# Mutating a minibinder against a DUF2716 protein

A tryptophan, with tyrosines and acidic residues nearby, marked the site on this target, a DUF2716 domain-containing protein from Streptosporangiaceae. A 69-residue minibinder faced it with two helices. All structures and binding outcomes here came from a model, not from measurement.

Target sequence: MEEDAYMELEGAEYVKAADSFRSKFHFHPSYYSEEWPSIREPKPSFTWSLLEIMNDPIEESMEGVKVSRLQSMIEQGISVCTPPGGWVYSIDWYHEAIRFQPRSVGGSGQRRWPGSIFPDGDYYIYVSEDLSFGTFAHPWEKTLCIFGGELISLVYEGVTAIVGSPVRRDGHHIVDAE

Starting binder: MDRTQEHVFHQTEDYLDFRGVDARIYPEDDTLIIELDDGSELRLSKDMTLEEQMRAFKNFFRQYKKRNQ

A model of the two together, with the target as the first chain:
């Protein structure tokens, strides 16, 4: 019985998730690059560019492996950060939000995780119920922001190994060390 | 076009391009017209908010996918 582990948000719960995210992160969609990344990236957070894994047709099978590894790593990190029976929101901005139990989705015989960490012309968001950890993918900057101290500690090394060093920390561009 | 229409124009264009769907997107009076390669058409009024326009587009594209699966 897995129906209760995955549900589209309605009514007050939808309003709570969407408005709380918008309010806490100052989310404002904008095509204008001076307003990117369209959120106030929280502390702690790191943001990586996804450009290097999203471009090459002949390397699509190699890129596909990297994309799958990255998605799986993030799914596992979010699952570890979420208590048993706990919930996460997947928000496909402008469309719908889904509440699901990370520890009961994506395994053998279970349905796939909703949403994605890969921007494809839209904003994708995973966020814990208390908004303390999650991910934000920006469609035109082609970036992935990961926030929450425990989640970062679990995935930082692996994400960096796949896509290179982060470009921002706590909302500020990282200046290369000497 | 005003700033909201420009955003909608560019986001819908990018959204469709990323998915390999050919489309014509152009303004006509106070309306943004989106014509997909199956002949279907969506009209988005300037009187709609950004969120309303993008939601209408996402619903329109879902119907397109059903027709062309």
């Amino acid at each position: 019985m897995e129906e209760d582990a995955y549900m589209e948000l309605e009514g007050a719960e939808y309003v709570k998730a969407a408005d709380s995210f918008r309010s806490k992160f100052h989310f404002h969609p904008s095509y204008y690059s001076e307003e990117w990344p369209s959120i106030r990236e929280p502390k702690p957070s790191f943001t990586w560019s996804l450009l290097e894994i999203m471009n090459d047709p002949i390397e699509e099978s190699m890129e596909g492996v990297k994309v799958s590894r990255l998605q799986s790593m993030i799914e596992q990190g979010i699952s570890v950060c979420t208590p048993p029976g706990g919930w996460v929101y997947s928000i496909d901005w402008y469309h719908e939000a889904i509440r699901f139990q990370p520890r009961s989705v994506g395994g053998s015989g279970q349905r796939r995780w909703p949403g994605s960490i890969f921007p494809d012309g839209d904003y994708y968001i995973y966020v814990s119920e208390d908004l303390s950890f999650g991910t934000f993918a920006h469609p035109w900057e082609k970036t992935l922001c990961i926030f929450g101290g425990e989640l970062i500690s679990l995935v930082y090394e692996g994400v960096t190994a796949i896509v290179g060093s982060p470009v921002r920390r706590d909302g500020h561009h990282i200046v290369d060390a000497e | 076009m005003d700033r909201t229409q420009e955003h909608v124009f560019h986001q819908t264009e990018d959204y469709l391009d990323f998915r390999g769907v050919d489309a014509r997107i152009y303004p006509e009076d106070d309306t943004l017209i989106i014509e997909l390669d199956d002949g279907s058409e969506l009209r988005l009024s300037k009187d709609m908010t950004l969120e309303e326009q993008m939601r209408a587009f996402k619903n329109f594209f879902r119907q397109y996918k059903k027709r062309n699966q």

Each trial mutated the incumbent, the best design up to that point, and was compared with it.

## 1. Tyr15 to Arg, Glu51 to Lys

Binder Tyr15, in helix 1, rested against target Asp122. Glu51, in helix 2, formed a salt bridge with target Arg22 and touched target Tyr94. The pair was predicted to be strongly deleterious, and the binder could not be placed reliably. Lysine may have repelled Arg22, but the two effects were not separated.

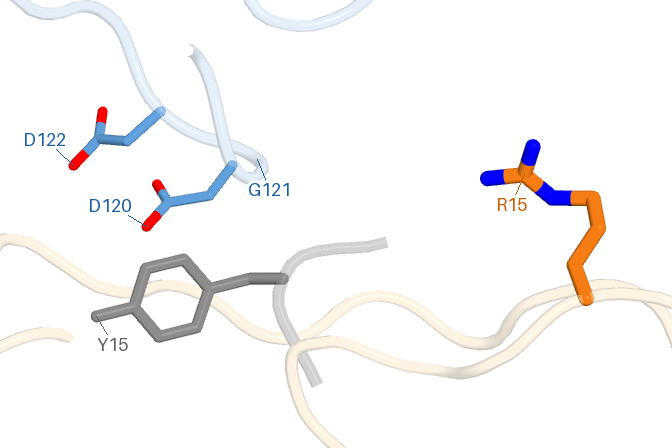
Tyr15 to Arg, overlaid on the earlier pose, with the old side chain gray, the new one orange, and target Asp120, Gly121 and Asp122 blue. Only one of the repeated predictions is pictured each time, with dashes for its possible hydrogen bonds; the discussion ignores those that don't recur across predictions.

## 2. Tyr15 to Glu

The tyrosine against target Asp122 was now changed alone. This variant was far inferior by the score, with no dependable binding geometry. Losing the ring and putting an acid beside an aspartate were both plausible costs.

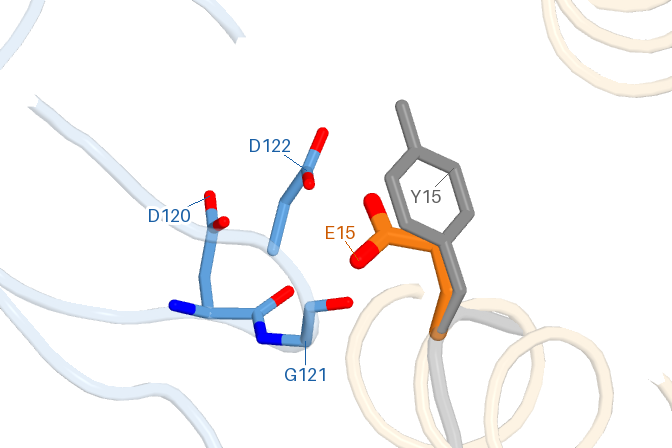
Tyr15 to Glu, overlaid on the earlier pose near target Asp120, Gly121 and Asp122.

## 3. Lys58 to Val

In helix 2, Lys58 made salt bridges to target Asp92 and Asp122 and lay against target His95. Valine was predicted to be highly deleterious, leaving the complex uncertain. A short, uncharged side chain presumably left those acids without their partner.

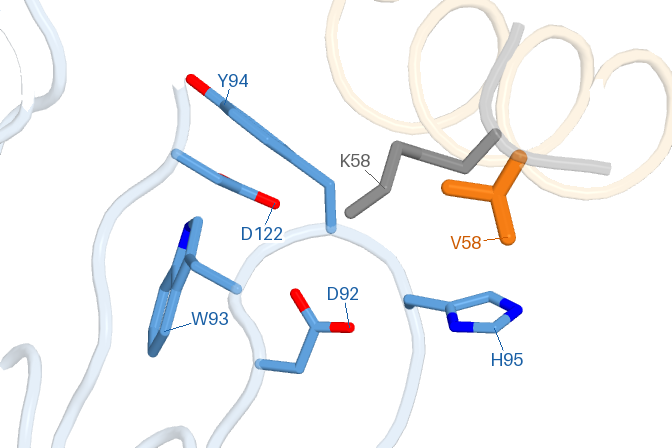
Lys58 to Val, overlaid on the earlier pose near target Asp92, His95 and Asp122.

## 4. His7 to Thr, Glu51 to Asp

His7, in helix 1, touched target Pro29, Ser30, Tyr31 and Trp140, while binder Glu51 met target Arg22 and Tyr94. The variant was superior by the score and became the incumbent.

Thr7 packed against Ser30 and Trp140 and hydrogen-bonded to the Tyr31 backbone, and Asp51 kept the glutamate's partners. Binder Leu50 also reached target Pro29, and binder Arg55 bonded to target Tyr14. Threonine's hydroxyl may have suited the loop backbone, though neither mutation could be credited alone.

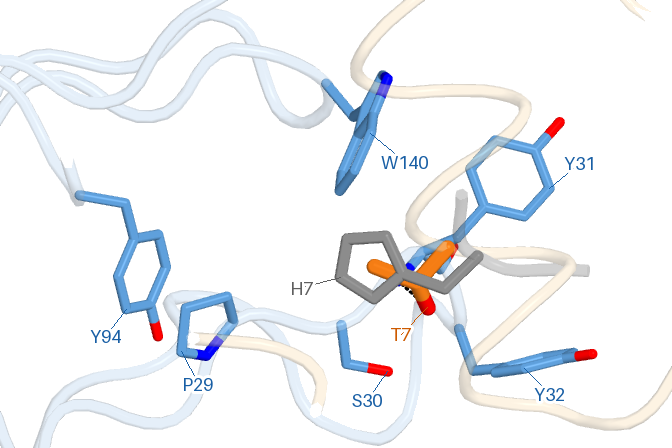
His7 to Thr beside target Pro29, Ser30, Tyr31 and Trp140.

## 5. Tyr15 to Ser

Serine replaced the binder's ring against target Asp122. The prediction was strongly deleterious and gave no trustworthy placement. Since neutral serine fared like glutamate, lost aromatic packing seemed a better shared explanation than charge.

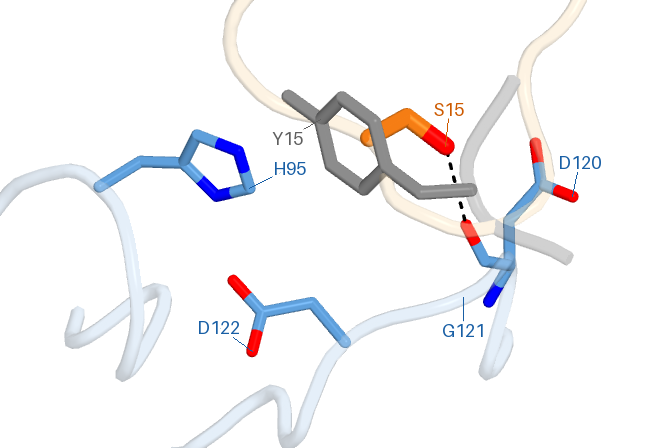
Tyr15 to Ser near target His95, Asp120, Gly121 and Asp122.

## 6. Arg62 to Lys

Arg62, in helix 2, only grazed target His95 and Glu96. The swap was predicted to be roughly neutral and was not kept. Lys62 brushed His95, and binder Arg55 lost its bond to target Tyr14. So marginal a contact probably tolerated either positive side chain.

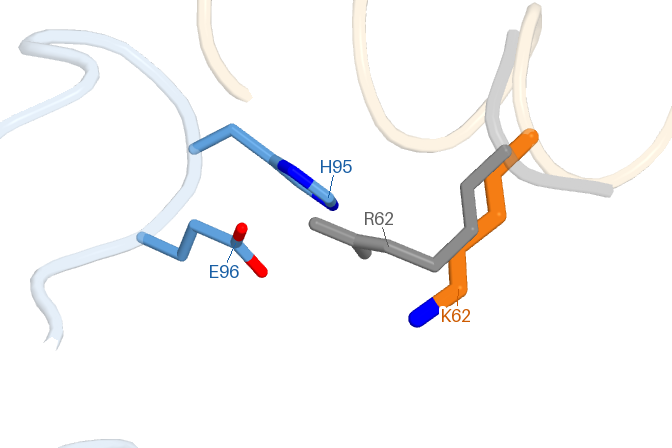
Arg62 to Lys beside target His95 and Glu96.

## 7. Arg19 to Gly, Lys58 to Glu

Arg19, in helix 1, held target Asp120 through a salt bridge and a backbone hydrogen bond. Binder Lys58 bonded to the target's Trp93 backbone, touched its Tyr94 and His95, and paired with its Asp122. By the score the result was far inferior, and its contacts were unresolved. Removing positive charges from an acidic surface, while adding an acid, was the likely cause.

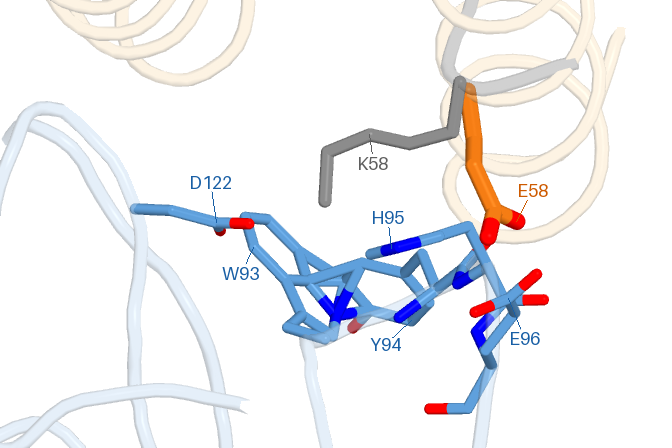
Lys58 to Glu, overlaid on the earlier pose near target Trp93, His95 and Asp122.

## 8. Thr7 to Lys, Leu50 to Met

Binder Thr7 contacted target Ser30, Trp140 and the Tyr31 backbone, and Leu50, in helix 2, leaned on target Pro29. Together the mutations were predicted to be severely deleterious. No reliable complex emerged. Lysine may have crowded the loop, but methionine could also have contributed.

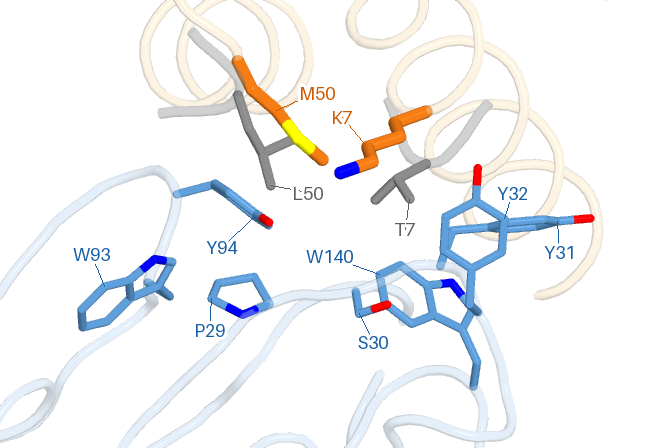
Thr7 to Lys and Leu50 to Met near target Pro29, Ser30, Tyr31 and Trp140.

## 9. Arg3 to Leu

Early in helix 1, Arg3 lay against target Tyr32 and formed salt bridges with target Glu34 and Glu35. Leucine was far inferior by the score, and the binder's position became uncertain. A hydrocarbon side chain apparently could not replace the charge pairing.

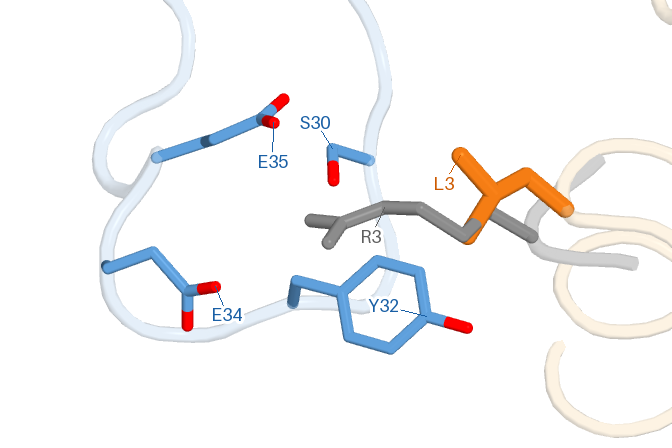
Arg3 to Leu beside target Tyr32, Glu34 and Glu35.

## 10. Glu6 to Asp, Met54 to Ser

Glu6, in helix 1, hydrogen-bonded to target Tyr32, and Met54, in helix 2, packed against target Tyr94. Shortening both was predicted to be very deleterious, with no credible arrangement of the chains. Lost reach, lost hydrophobic packing, or both could have been responsible.

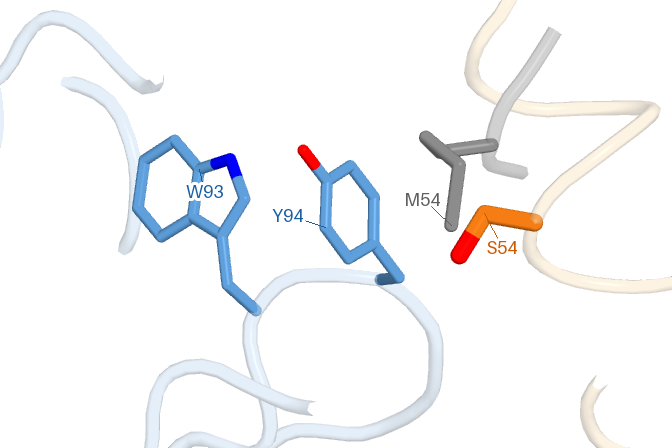
Binder Met54 to Ser beside target Trp93 and Tyr94.

## 11. Phe18 to Tyr

Phe18, in helix 1, covered target Asp120 and Gly121. The variant was about level by the score, so the incumbent stayed. Tyr18 retained the Asp120 contact. Binder Glu6 gained packing with target Tyr31, and binder Arg62 a bond to the target's His95 backbone. These may have offset the contacts that binder Thr7 and Arg55 lost with target Trp140 and Tyr14.

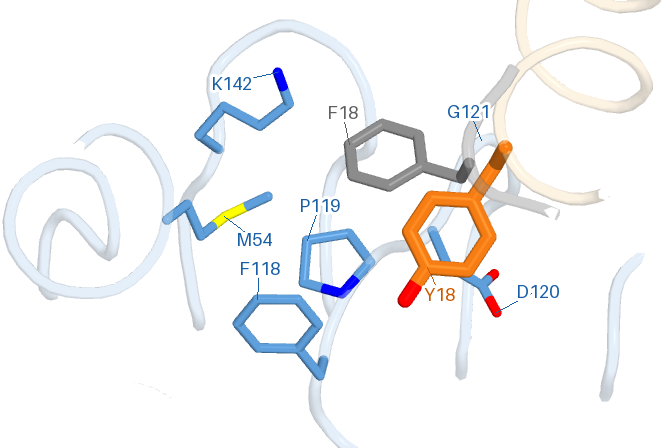
Phe18 to Tyr near target Pro119, Asp120 and Gly121.

## 12. Asp51 to Met

Binder Asp51 paired with target Arg22 and touched target Tyr94. Methionine was predicted to be beneficial and was carried forward. It gave up the salt bridge but stayed against Tyr94, while binder Asn59 gained a hydrogen bond to target His95. A flexible, nonpolar chain probably suited the tyrosine ring better than a carboxylate did.

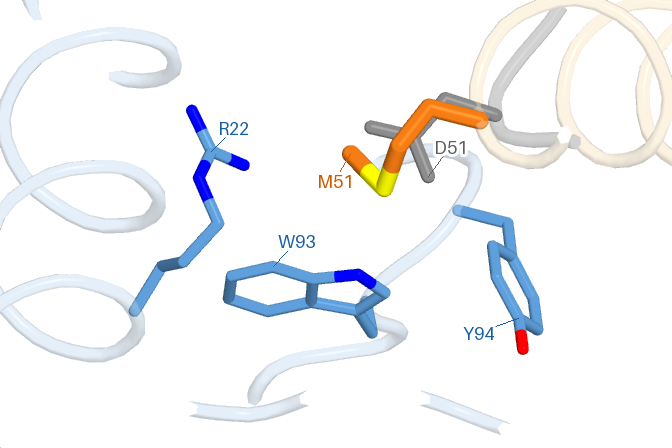
Asp51 to Met beside target Arg22, Trp93 and Tyr94.

## 13. Thr7 to Asp

Binder Thr7 now touched target Ser30 and bonded to the target's Tyr31 backbone. Aspartate was inferior by the score. It kept those contacts, adding a bond to Ser30 and packing with target Tyr31 and Tyr32. Among other shifts, however, binder Arg3, Arg19 and Leu50 lost contacts with target Glu35, Tyr124 and Pro29, respectively. These losses may have outweighed the gains.

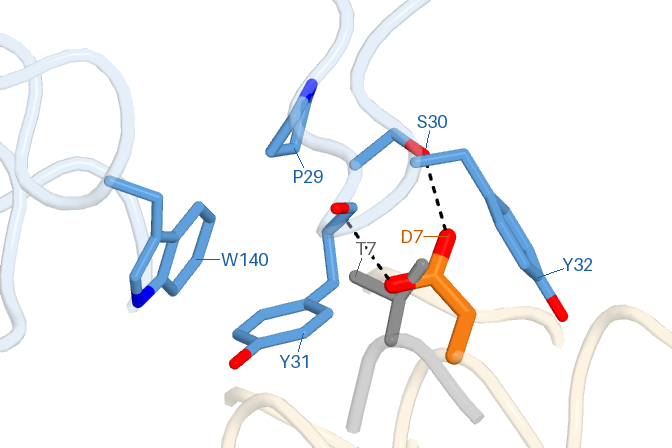
Thr7 to Asp beside target Ser30, Tyr31 and Tyr32.

## 14. Gln11 to Phe

Gln11, in helix 1, hydrogen-bonded to target Asp122 and touched target Tyr123 and Trp140. Superior by the score, this variant became the incumbent. Phe11 packed against target Trp93, Asp122 and Trp140, suggesting that a ring meeting both tryptophans was worth more than the hydrogen bond.

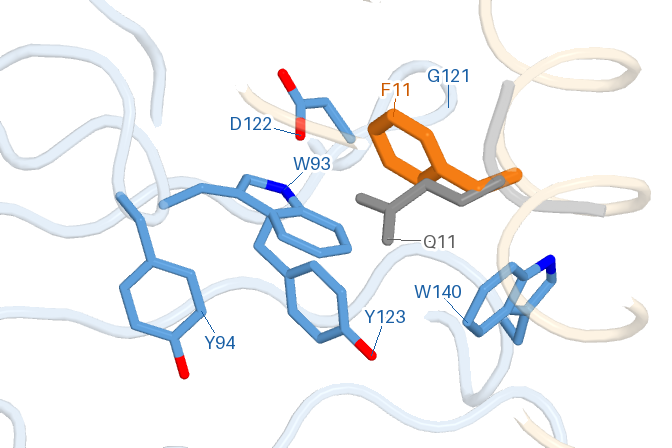
Gln11 to Phe among target Trp93, Asp122, Tyr123 and Trp140.

## 15. Thr7 to Ser, Met51 to Leu

Binder Thr7 met target Ser30 and the Tyr31 backbone, and binder Met51 lay on target Tyr94. The combination was predicted to be strongly deleterious. Ser7 kept the backbone bond but lost Ser30, while Leu51 still touched Tyr94. Binder Phe11 traded target Asp122 for Pro29 and Ser30, and binder Leu50 lost target Trp93. Small shape changes seemed to disturb neighbouring packing, though either mutation could have caused this.

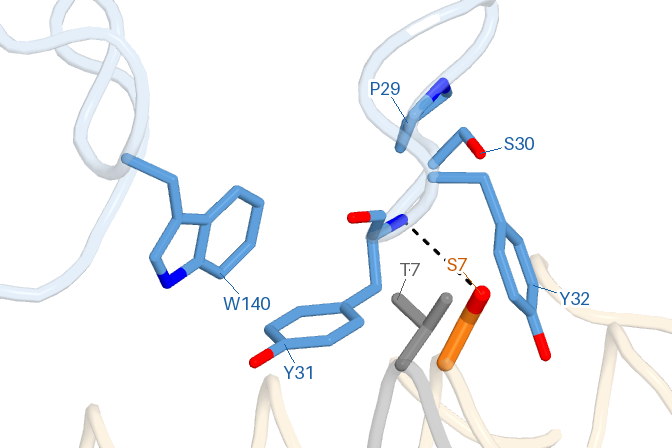
Thr7 to Ser beside target Pro29, Ser30 and Tyr31.

## 16. Glu6 to Tyr

Binder Glu6 both touched and hydrogen-bonded to target Tyr32. Tyrosine came out inferior by the score. It packed against target Tyr31 and Tyr32 without that bond, and binder Arg19 and Leu50 lost contacts with target Tyr124 and Trp93. The added ring apparently did not repay these losses.

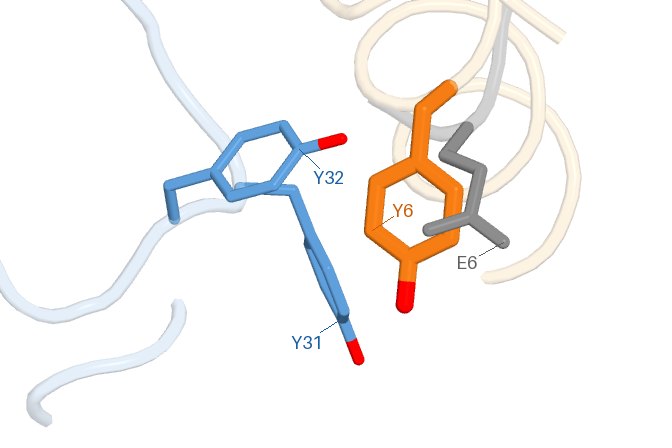
Glu6 to Tyr beside target Tyr31 and Tyr32.

## The final design and what the target wanted

The best design came from trial 14. It carried His7 to Thr, Gln11 to Phe and Glu51 to Met (by way of Asp), and was far superior to the start by the score, with a confidently modelled interface.

Final binder: MDRTQETVFHFTEDYLDFRGVDARIYPEDDTLIIELDDGSELRLSKDMTLMEQMRAFKNFFRQYKKRNQ

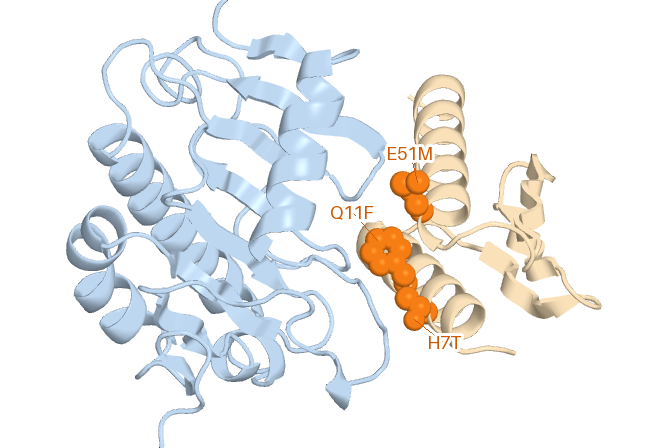
The final complex, with the target pale blue, the binder pale orange and side chains differing from the start as orange spheres.

The predictions favored positive binder residues opposite the target's acids: Arg3 at Glu34, Lys58 at Asp92 and Asp122, and probably Arg19 at Asp120, though it was never mutated alone. They also favored bulky packing, with binder Phe11 against target Trp93 and Trp140, Met51 against target Tyr94, and Tyr15 against target Asp122. Along the target's loop from Ser30 to Tyr32, the preferred binder residues were the hydrogen-bonding Thr7 and Glu6. Binder positions 18 and 62 tolerated conservative swaps.

The predictions argued against removing the charge at binder position 3 or 58, losing the ring at 15, or placing aspartate at 7 or tyrosine at 6. Even the conservative pairing of Ser7 with Leu51 was strongly disfavored.